# Mutating an antibody against a protocatechuate 3,4-dioxygenase subunit

The target is the beta subunit of protocatechuate 3,4-dioxygenase from Tropicimonas. The site consists mostly of loops, with some helix and strand, and the binder is an antibody Fv.

Target: MSGTRVDRGRRRLALGAPALLLGATVSGPVSALTTTPKQSEGPFYPRNIPSDSDADLTVFNNKRAPGEVIEMVGRLFTTKGQLLPGGRIEIWHCDVNGVYAHVGRNTPPGFQGFGAVRTDSSGAYRFRTTLPGIYPGRTRHIHVKVRGANGAALTTQMYFPGEPGNERDGLLRRARNPAALIARNEPGPPPRYVFDIVLG

Starting binder: VH: EVKLVESGGGLVQPGGSLRLSCATSGFTFSDYYMAWVRQPPGKALEWLAFIFSKAYESTTDYSASVKGRFTISRDNSQSILYLQMNTLRAEDSATYYCARLNPELGAFDYWGQGTLVTVSA VL: QVLMTQTPLSLPVSLGDQASISCRSSQSLLYNGTNIYLEWYLQKPGQSPKLLIYKVSNRFSGVPDRFSGSGSGTDFTLKISRVEAEDLGVYYCFQMLLMPFTFGGGTKLEIK

Computed backbone of the complex, before any changes:
Amino acid sequence: MSGTRVDRGRRRLALGAPALLLGATVSGPVSALTTTPKQSEGPFYPRNIPSDSDADLTVFNNKRAPGEVIEMVGRLFTTKGQLLPGGRIEIWHCDVNGVYAHVGRNTPPGFQGFGAVRTDSSGAYRFRTTLPGIYPGRTRHIHVKVRGANGAALTTQMYFPGEPGNERDGLLRRARNPAALIARNEPGPPPRYVFDIVLG
Amino acid sequence: EVKLVESGGGLVQPGGSLRLSCATSGFTFSDYYMAWVRQPPGKALEWLAFIFSKAYESTTDYSASVKGRFTISRDNSQSILYLQMNTLRAEDSATYYCARLNPELGAFDYWGQGTLVTVSA
Amino acid sequence: QVLMTQTPLSLPVSLGDQASISCRSSQSLLYNGTNIYLEWYLQKPGQSPKLLIYKVSNRFSGVPDRFSGSGSGTDFTLKISRVEAEDLGVYYCFQMLLMPFTFGGGTKLEIK
Repeated sequence: MSGTRVDRGRRRLALGAPALLLGATVSGPVSALTTTPKQSEGPFYPRNIPSDSDADLTVFNNKRAPGEVIEMVGRLFTTKGQLLPGGRIEIWHCDVNGVYAHVGRNTPPGFQGFGAVRTDSSGAYRFRTTLPGIYPGRTRHIHVKVRGANGAALTTQMYFPGEPGNERDGLLRRARNPAALIARNEPGPPPRYVFDIVLG
Repeated sequence: EVKLVESGGGLVQPGGSLRLSCATSGFTFSDYYMAWVRQPPGKALEWLAFIFSKAYESTTDYSASVKGRFTISRDNSQSILYLQMNTLRAEDSATYYCARLNPELGAFDYWGQGTLVTVSA
Repeated sequence: QVLMTQTPLSLPVSLGDQASISCRSSQSLLYNGTNIYLEWYLQKPGQSPKLLIYKVSNRFSGVPDRFSGSGSGTDFTLKISRVEAEDLGVYYCFQMLLMPFTFGGGTKLEIK
């Protein structure tokens, strides 16, 4: 959810972002928000967190990852609508060939495969990464693990809008609220995918 | 050495049921996606059902031809894939194959020998 | 559902000939930022299918280099540069991108 105009990628100061949730346009007292649905971690979470675990997954060992560059952005909330600064967001996903970096025998050069960031004073996070490929049986997705500074945790997956596989992916279809797991696209360059997360 | 061995085929009347098994060895079964494919005598292959690995909670999907009548399942502790076939029809007569999806290739790299199901009145 | 149409249905050859088998999908299998999951399988008489080609053009382990796959979008081809007796059987294309996954109708390669 982007509650404001897009600025030129500058970070905003922490403001009373909850006030943007009032009324029909963004105002009014915040009712309880529905938690982001949980999804399975899958088999590819790294056993050892890579030394290059920053929020830019497009460069690893001084090489550029193959594939289309995208941004993944969003904010972290409680169910009461409070922004959560200092939360840890981790992502991992496959490369353009459907291969995860830390699991495949021939790890692609330049593909980091895992990234982590903390939410800023406005509860916001940003990743720069590559568009994941598709592997059979799953629609396009990014794995997400979240730990709020308040101790709440979530493991889930972000999905992409407009993917033909979204109607047939068994994990997405079975989610309690599948629409909450599909990012909103903002055109680029690079394309930006907005994924807000509500911890319980 | 990867091995897939189907069993449980046979002669059954319309409306009846059968359970097919696919015993596997030579790989970590619970890490792999699995499928059932059938072939009526003298006809083309038809994909029927798909089951995810244990890490994806063994989620399933089906072709329209068998959805609601067939159930794919897996026993990860015994490394066995199953197909429960209910409300069988004459057009379900076929050889049934299990197949393993290799995630790096994105393809079925190993197949069983098949088991024959004949549905006749 | 994606329909996969193979031609020809039967392909008689002499040993040593080149063979070419076509597979056409009813929808494009070319998708931004990912592989084309188009495969070829050979089923010899009395046997189960065996993987030949995956992701359009990659030979599976142990498959001779006389087999080659090509294509994109809706049109795909399997070629055998010099047919040997062990190559006889029915060839199937298969797409594994869009559920339900679908096979072509098969092409029987046989001796004249």

Numbering is sequential along each chain. Nothing here was measured: structures and binding effects are all computed. Each candidate mutates the reference, the best design so far.

## Light-chain p.Tyr31Trp and p.Asn32Arg

Light-chain Tyr31 rests on target Ile134 and Pro164, while Asn32 hydrogen-bonds to target Glu68 and, through backbone, Arg140. Are these mutations worth making?

Result: Probably; a gain in binding is predicted, and both enter the reference. Trp31 keeps Pro164 and hydrogen-bonds to target Glu163. Arg32 salt-bridges Glu68 and reaches target Leu131 and Tyr193. Both plausibly suit the acidic neighbours, though neither is tested alone.

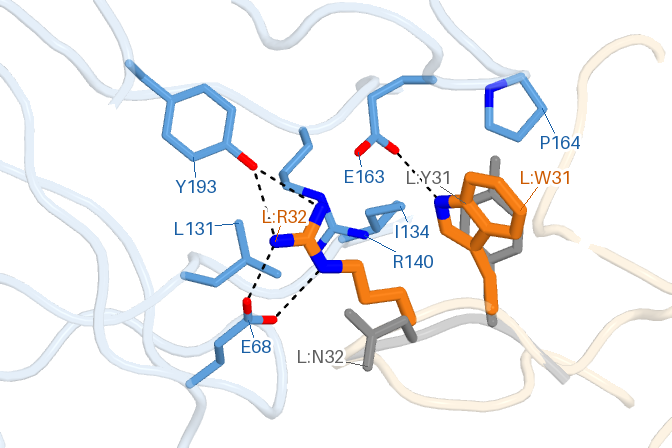
Light-chain p.Tyr31Trp and p.Asn32Arg near Glu68, Glu163 and Pro164, with old side chains gray, new ones orange and target residues blue. These views use one predicted model apiece and draw its polar contacts as dashes; a bond that most other predictions lack is treated as absent in the text.

## Heavy-chain p.Pro103Tyr

Heavy-chain Pro103 has no steady target contact. Say we engineer in tyrosine: gain, loss or no real change?

Result: A predicted gain, which the reference adopts. Tyr103 meets target Phe44, probably burying aromatic surface that proline cannot reach.

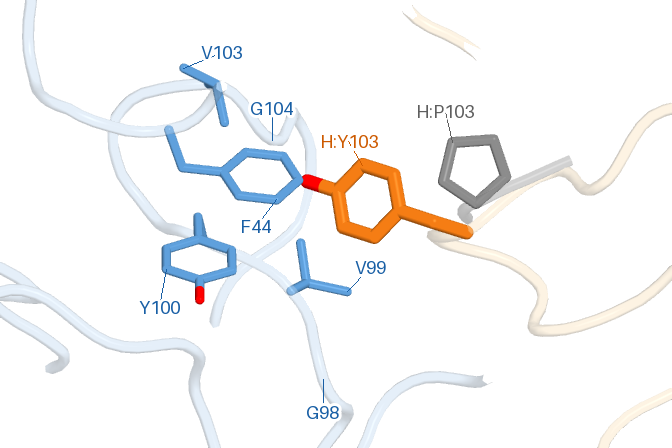
Heavy-chain p.Pro103Tyr with target Phe44, Val99 and Tyr100.

## Heavy-chain p.Tyr33Asn, p.Ala55Gly and p.Glu104Val

Heavy-chain Tyr33 touches target Tyr135, Ala55 lies against target Gly42 and Pro43, and Glu104 grazes the target's Val99 loop. Would these mutations make binding worse or better?

Result: Better, by prediction; all three are carried forward. Asn33 only brushes target Pro136, Gly55 hydrogen-bonds backbone to backbone with Gly42, and Val104 settles against Val99. Closer backbone approach and a nonpolar match may help, but credit cannot be divided.

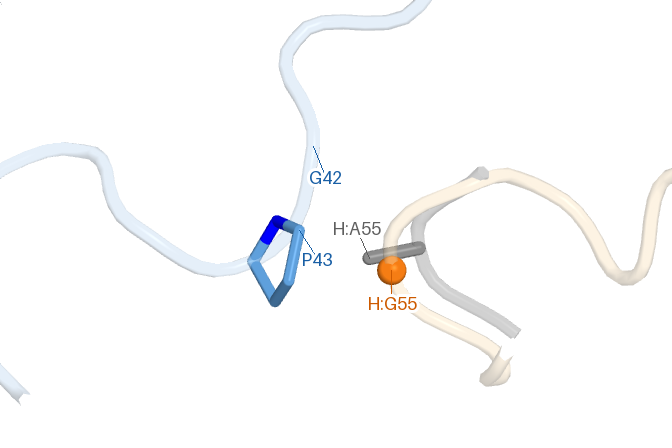
Heavy-chain p.Ala55Gly beside target Gly42 and Pro43.

## Heavy-chain p.Glu57Arg

Heavy-chain Glu57 leans on target Ser40. How does reversing its charge look for binding?

Result: Unremarkable; predicted binding is about unchanged, and the reference stays. Arg57 also leans on the uncharged Ser40, suggesting that charge matters little here.

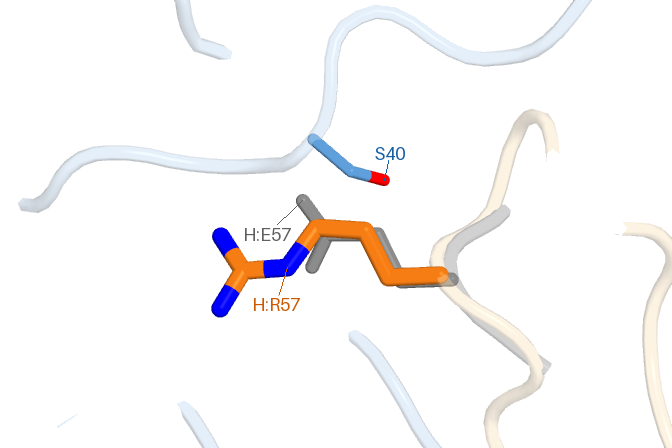
Heavy-chain p.Glu57Arg beside target Ser40.

## Heavy-chain p.Gly55Arg and p.Tyr56Thr

Heavy-chain Gly55 forms backbone hydrogen bonds with target Ser40 and Gly42. Tyr56 nestles among target Gly42, Pro43 and Leu171 and hydrogen-bonds to Tyr135, Arg138, His141 and His143. Should this pair go into affinity maturation?

Result: No; it is predicted to undermine binding severely, and is dropped. Arg55 preserves the backbone bonds, but Thr56 retains only Leu171. Threonine is probably too short for the polar network, although the arginine may also cost something.

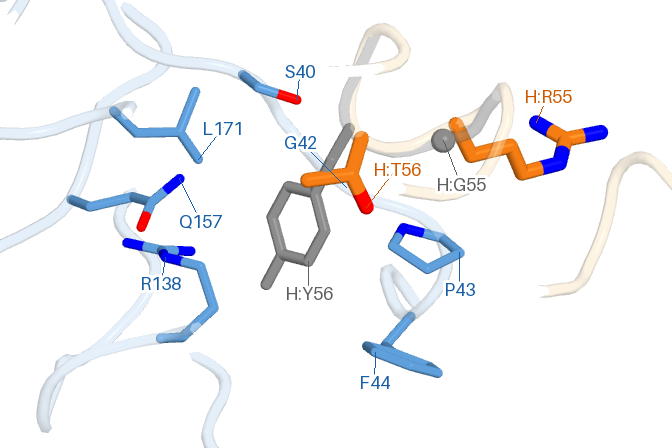
Heavy-chain p.Gly55Arg and p.Tyr56Thr with target Gly42, Pro43, Arg138 and Leu171.

## Light-chain p.Tyr37Val

Light-chain Tyr37 covers target Ile134, Tyr135 and Pro136, hydrogen-bonding to the Ile134 backbone. Does valine improve binding?

Result: Yes, in the prediction, and this becomes the reference. Val37 hardly reaches the target, and light-chain Thr34 loses contacts too. However, heavy-chain Leu101 now meets Pro136, while light-chain Trp31 gains Ile134 and Asn35 packs against target Asn97. Removing bulk may let neighbours settle; the contacts alone do not explain the gain.

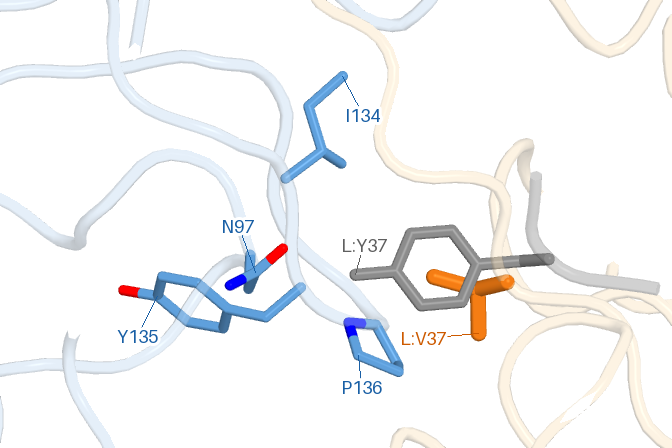
Light-chain p.Tyr37Val with target Ile134, Tyr135 and Pro136.

## Heavy-chain p.Gly106Asn with light-chain p.Val37Tyr and p.Met99Pro

Heavy-chain Gly106 and light-chain Val37 both skim target Pro136; light-chain Met99 touches target Arg168. Is this trio worth trying?

Result: Probably not; binding is predicted to fall sharply, so the reference stands. Asn106 hydrogen-bonds to the backbone of target Gly98, Tyr37 regains its contacts, and Pro99 keeps Arg168. Yet heavy-chain Phe50, Phe52 and Thr60 each lose a contact. Crowding around Pro136 might shift the binder, and the reversion undoes a favorable change.

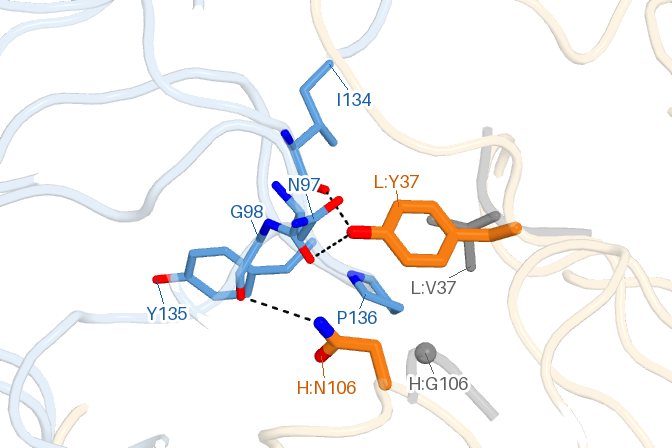
Light-chain p.Val37Tyr and heavy-chain p.Gly106Asn with target Gly98, Ile134 and Pro136.

## Heavy-chain p.Tyr103Trp with light-chain p.Leu98Asn

In the current reference, heavy-chain Tyr103 touches target Phe44, Val99, Tyr100, Val103 and Tyr135, and hydrogen-bonds to the Tyr100 backbone. Light-chain Leu98 rests on target Pro164. Say we make both mutations: gain, loss or no real change?

Result: A predicted loss; neither is kept. Trp103 holds only Phe44 and Val103, without the hydrogen bond, and Asn98 scarcely touches Pro164. Poorer packing at either position could be responsible.

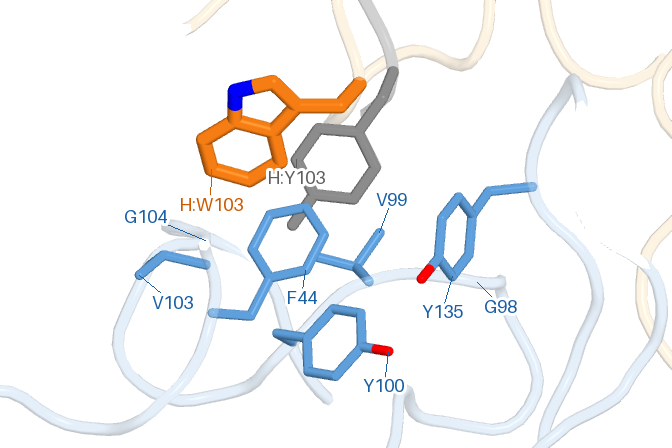
Heavy-chain p.Tyr103Trp with target Phe44, Tyr100 and Val103.

## Heavy-chain p.Gly55Ser and p.Tyr103Arg with light-chain p.Pro100Ile

Heavy-chain Gly55 bonds to target Gly42, Tyr103 occupies the patch around target Phe44, and light-chain Pro100 grazes target Arg168. Would these mutations leave the binder worse or better?

Result: Much worse, as modelled; the reference is retained. Arg103 finds no steady contact, probably suiting this nonpolar patch poorly. Ser55 packs against the target but loses the Gly42 bond, and heavy-chain Tyr56 loses two hydrogen bonds. Ile100 remains peripheral. No single cause is isolated.

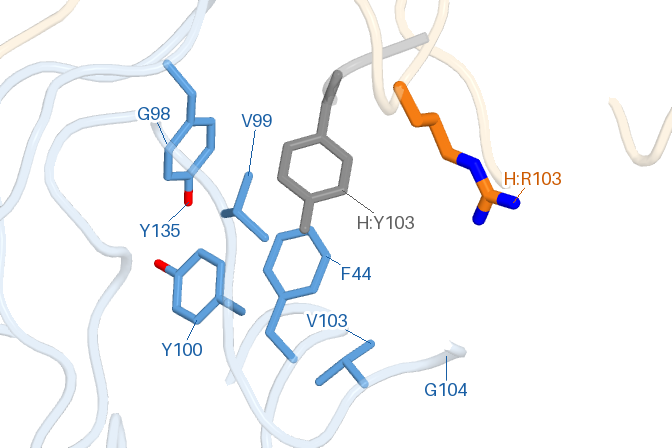
Heavy-chain p.Tyr103Arg with target Phe44, Val99 and Tyr100.

## Heavy-chain p.Glu57Asp

Heavy-chain Glu57 still lies against target Ser40. How does a shorter acid look?

Result: Predicted binding is essentially level, so glutamate stays. Asp57 hydrogen-bonds to Ser40, perhaps merely replacing a bond to water.

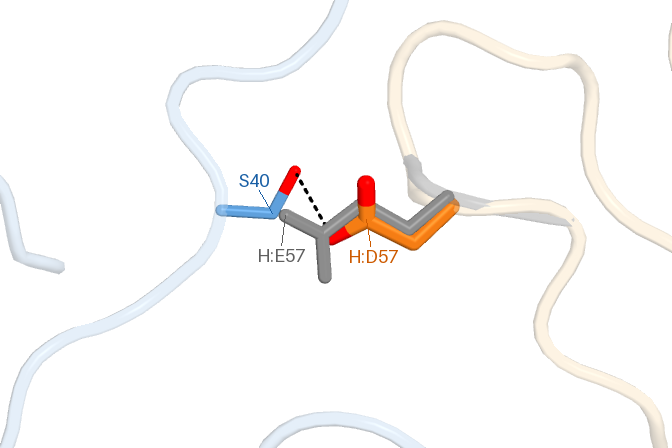
Heavy-chain p.Glu57Asp beside target Ser40.

## Light-chain p.Asn35Phe, p.Lys55Gln and p.Leu98Asn

Light-chain Asn35 hydrogen-bonds to the backbones of target Asn97 and Ile134, Lys55 also bonds to the Asn97 backbone, and Leu98 touches target Pro164. Do these mutations belong in affinity maturation?

Result: No; predicted binding drops steeply, and they are discarded. The candidate cannot be placed reliably on the target, so its contacts are unknown. Phenylalanine cannot make asparagine's side-chain hydrogen bonds, one possible cause among the three changes.

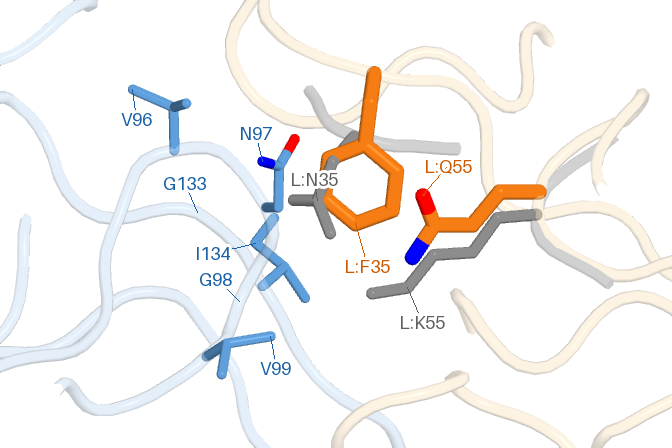
Light-chain p.Asn35Phe and p.Lys55Gln, laid onto the reference's pose near target Asn97, Gly133 and Ile134.

## Heavy-chain p.Tyr56Ser with light-chain p.Leu98Phe

Heavy-chain Tyr56 bonds to target Tyr135, Arg138, His141 and His143; light-chain Leu98 sits on target Pro164. Does this pair improve binding?

Result: No, it is predicted to make binding far worse, and the reference holds. Phe98 keeps Pro164, whereas Ser56 makes no lasting contact. Together with the threonine candidate, this points to the missing tyrosine, though neither isolates it.

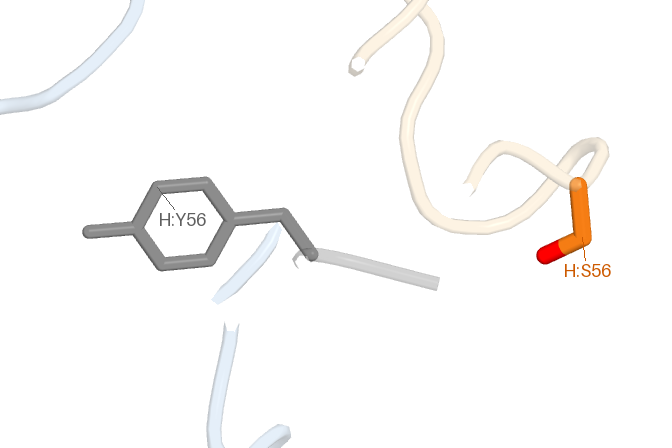
Heavy-chain p.Tyr56Ser, with the old binder laid onto the new pose and no target residue close enough to draw.

## Light-chain p.Gly33Asn

Light-chain Gly33 makes a backbone hydrogen bond to target Arg140. Is asparagine worth introducing?

Result: Not for binding; no real change is expected, and glycine stays. Asn33 loses that bond and just brushes target Val96. Light-chain Thr34 picks up Val96 and Leu131, possibly compensating.

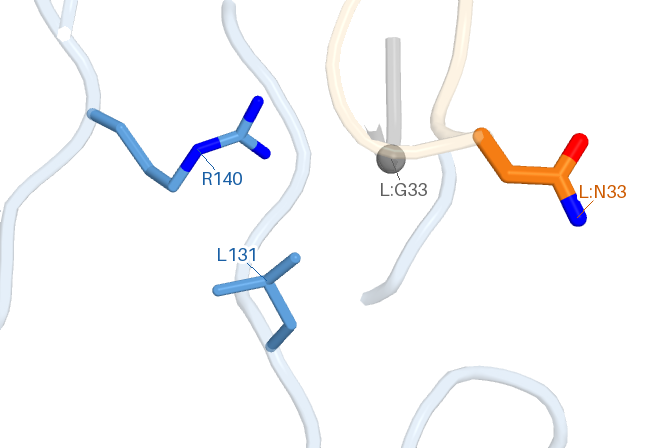
Light-chain p.Gly33Asn with target Leu131 and Arg140.

## Light-chain p.Met96Leu

Light-chain Met96 rests on target Pro136. Say we substitute leucine: gain, loss or no real change?

Result: No real change is predicted, leaving the reference as it is. Leu96 keeps the contact, apparently offering equivalent nonpolar surface.

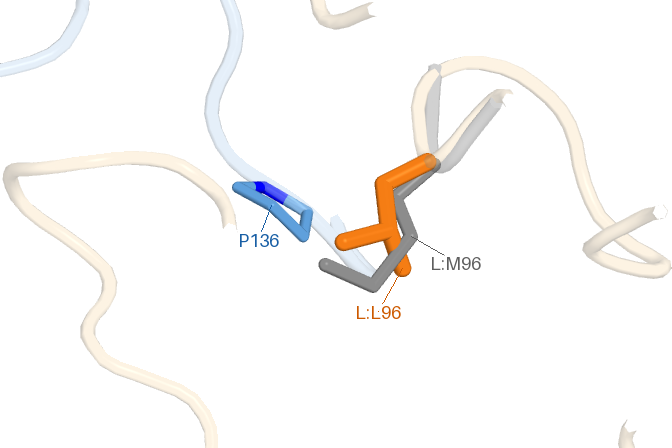
Light-chain p.Met96Leu beside target Pro136.

## What the predictions favor

The best design is the light-chain p.Tyr37Val candidate, which also carries light-chain p.Tyr31Trp and p.Asn32Arg and heavy-chain p.Tyr33Asn, p.Ala55Gly, p.Pro103Tyr and p.Glu104Val. It is predicted to bind far better than the start, with a confidently modelled interface.

Final binder: VH: EVKLVESGGGLVQPGGSLRLSCATSGFTFSDYNMAWVRQPPGKALEWLAFIFSKGYESTTDYSASVKGRFTISRDNSQSILYLQMNTLRAEDSATYYCARLNYVLGAFDYWGQGTLVTVSA VL: QVLMTQTPLSLPVSLGDQASISCRSSQSLLWRGTNIVLEWYLQKPGQSPKLLIYKVSNRFSGVPDRFSGSGSGTDFTLKISRVEAEDLGVYYCFQMLLMPFTFGGGTKLEIK

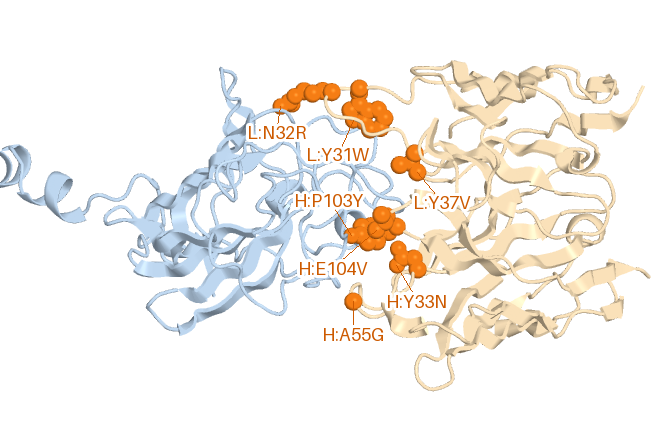
The whole final complex, with the target pale blue, the binder pale orange and side chains that differ from the start as orange spheres.

The predictions favor two heavy-chain tyrosines, each combining ring packing with hydrogen bonding: Tyr56 among target Tyr135, Arg138, His141 and His143, and Tyr103 against target Phe44 and Tyr100. Favored in combination are heavy-chain Gly55 against target Gly42 and Val104 against target Val99, as well as light-chain Trp31 and Arg32 facing target Glu163 and Glu68.

Light-chain Asn35 and Lys55 provide hydrogen-bond donors for the target backbone, and Leu98 gives nonpolar cover to target Pro164. Light-chain position 37 prefers valine to tyrosine despite making fewer contacts. Heavy-chain 57 and light-chain 33 and 96 tolerate the substitutions tried.

The predictions argue against shrinking heavy-chain Tyr56, replacing Tyr103 with tryptophan or arginine, crowding target Pro136, or disturbing the bonds to target Asn97, though these warnings rest mainly on combined mutations.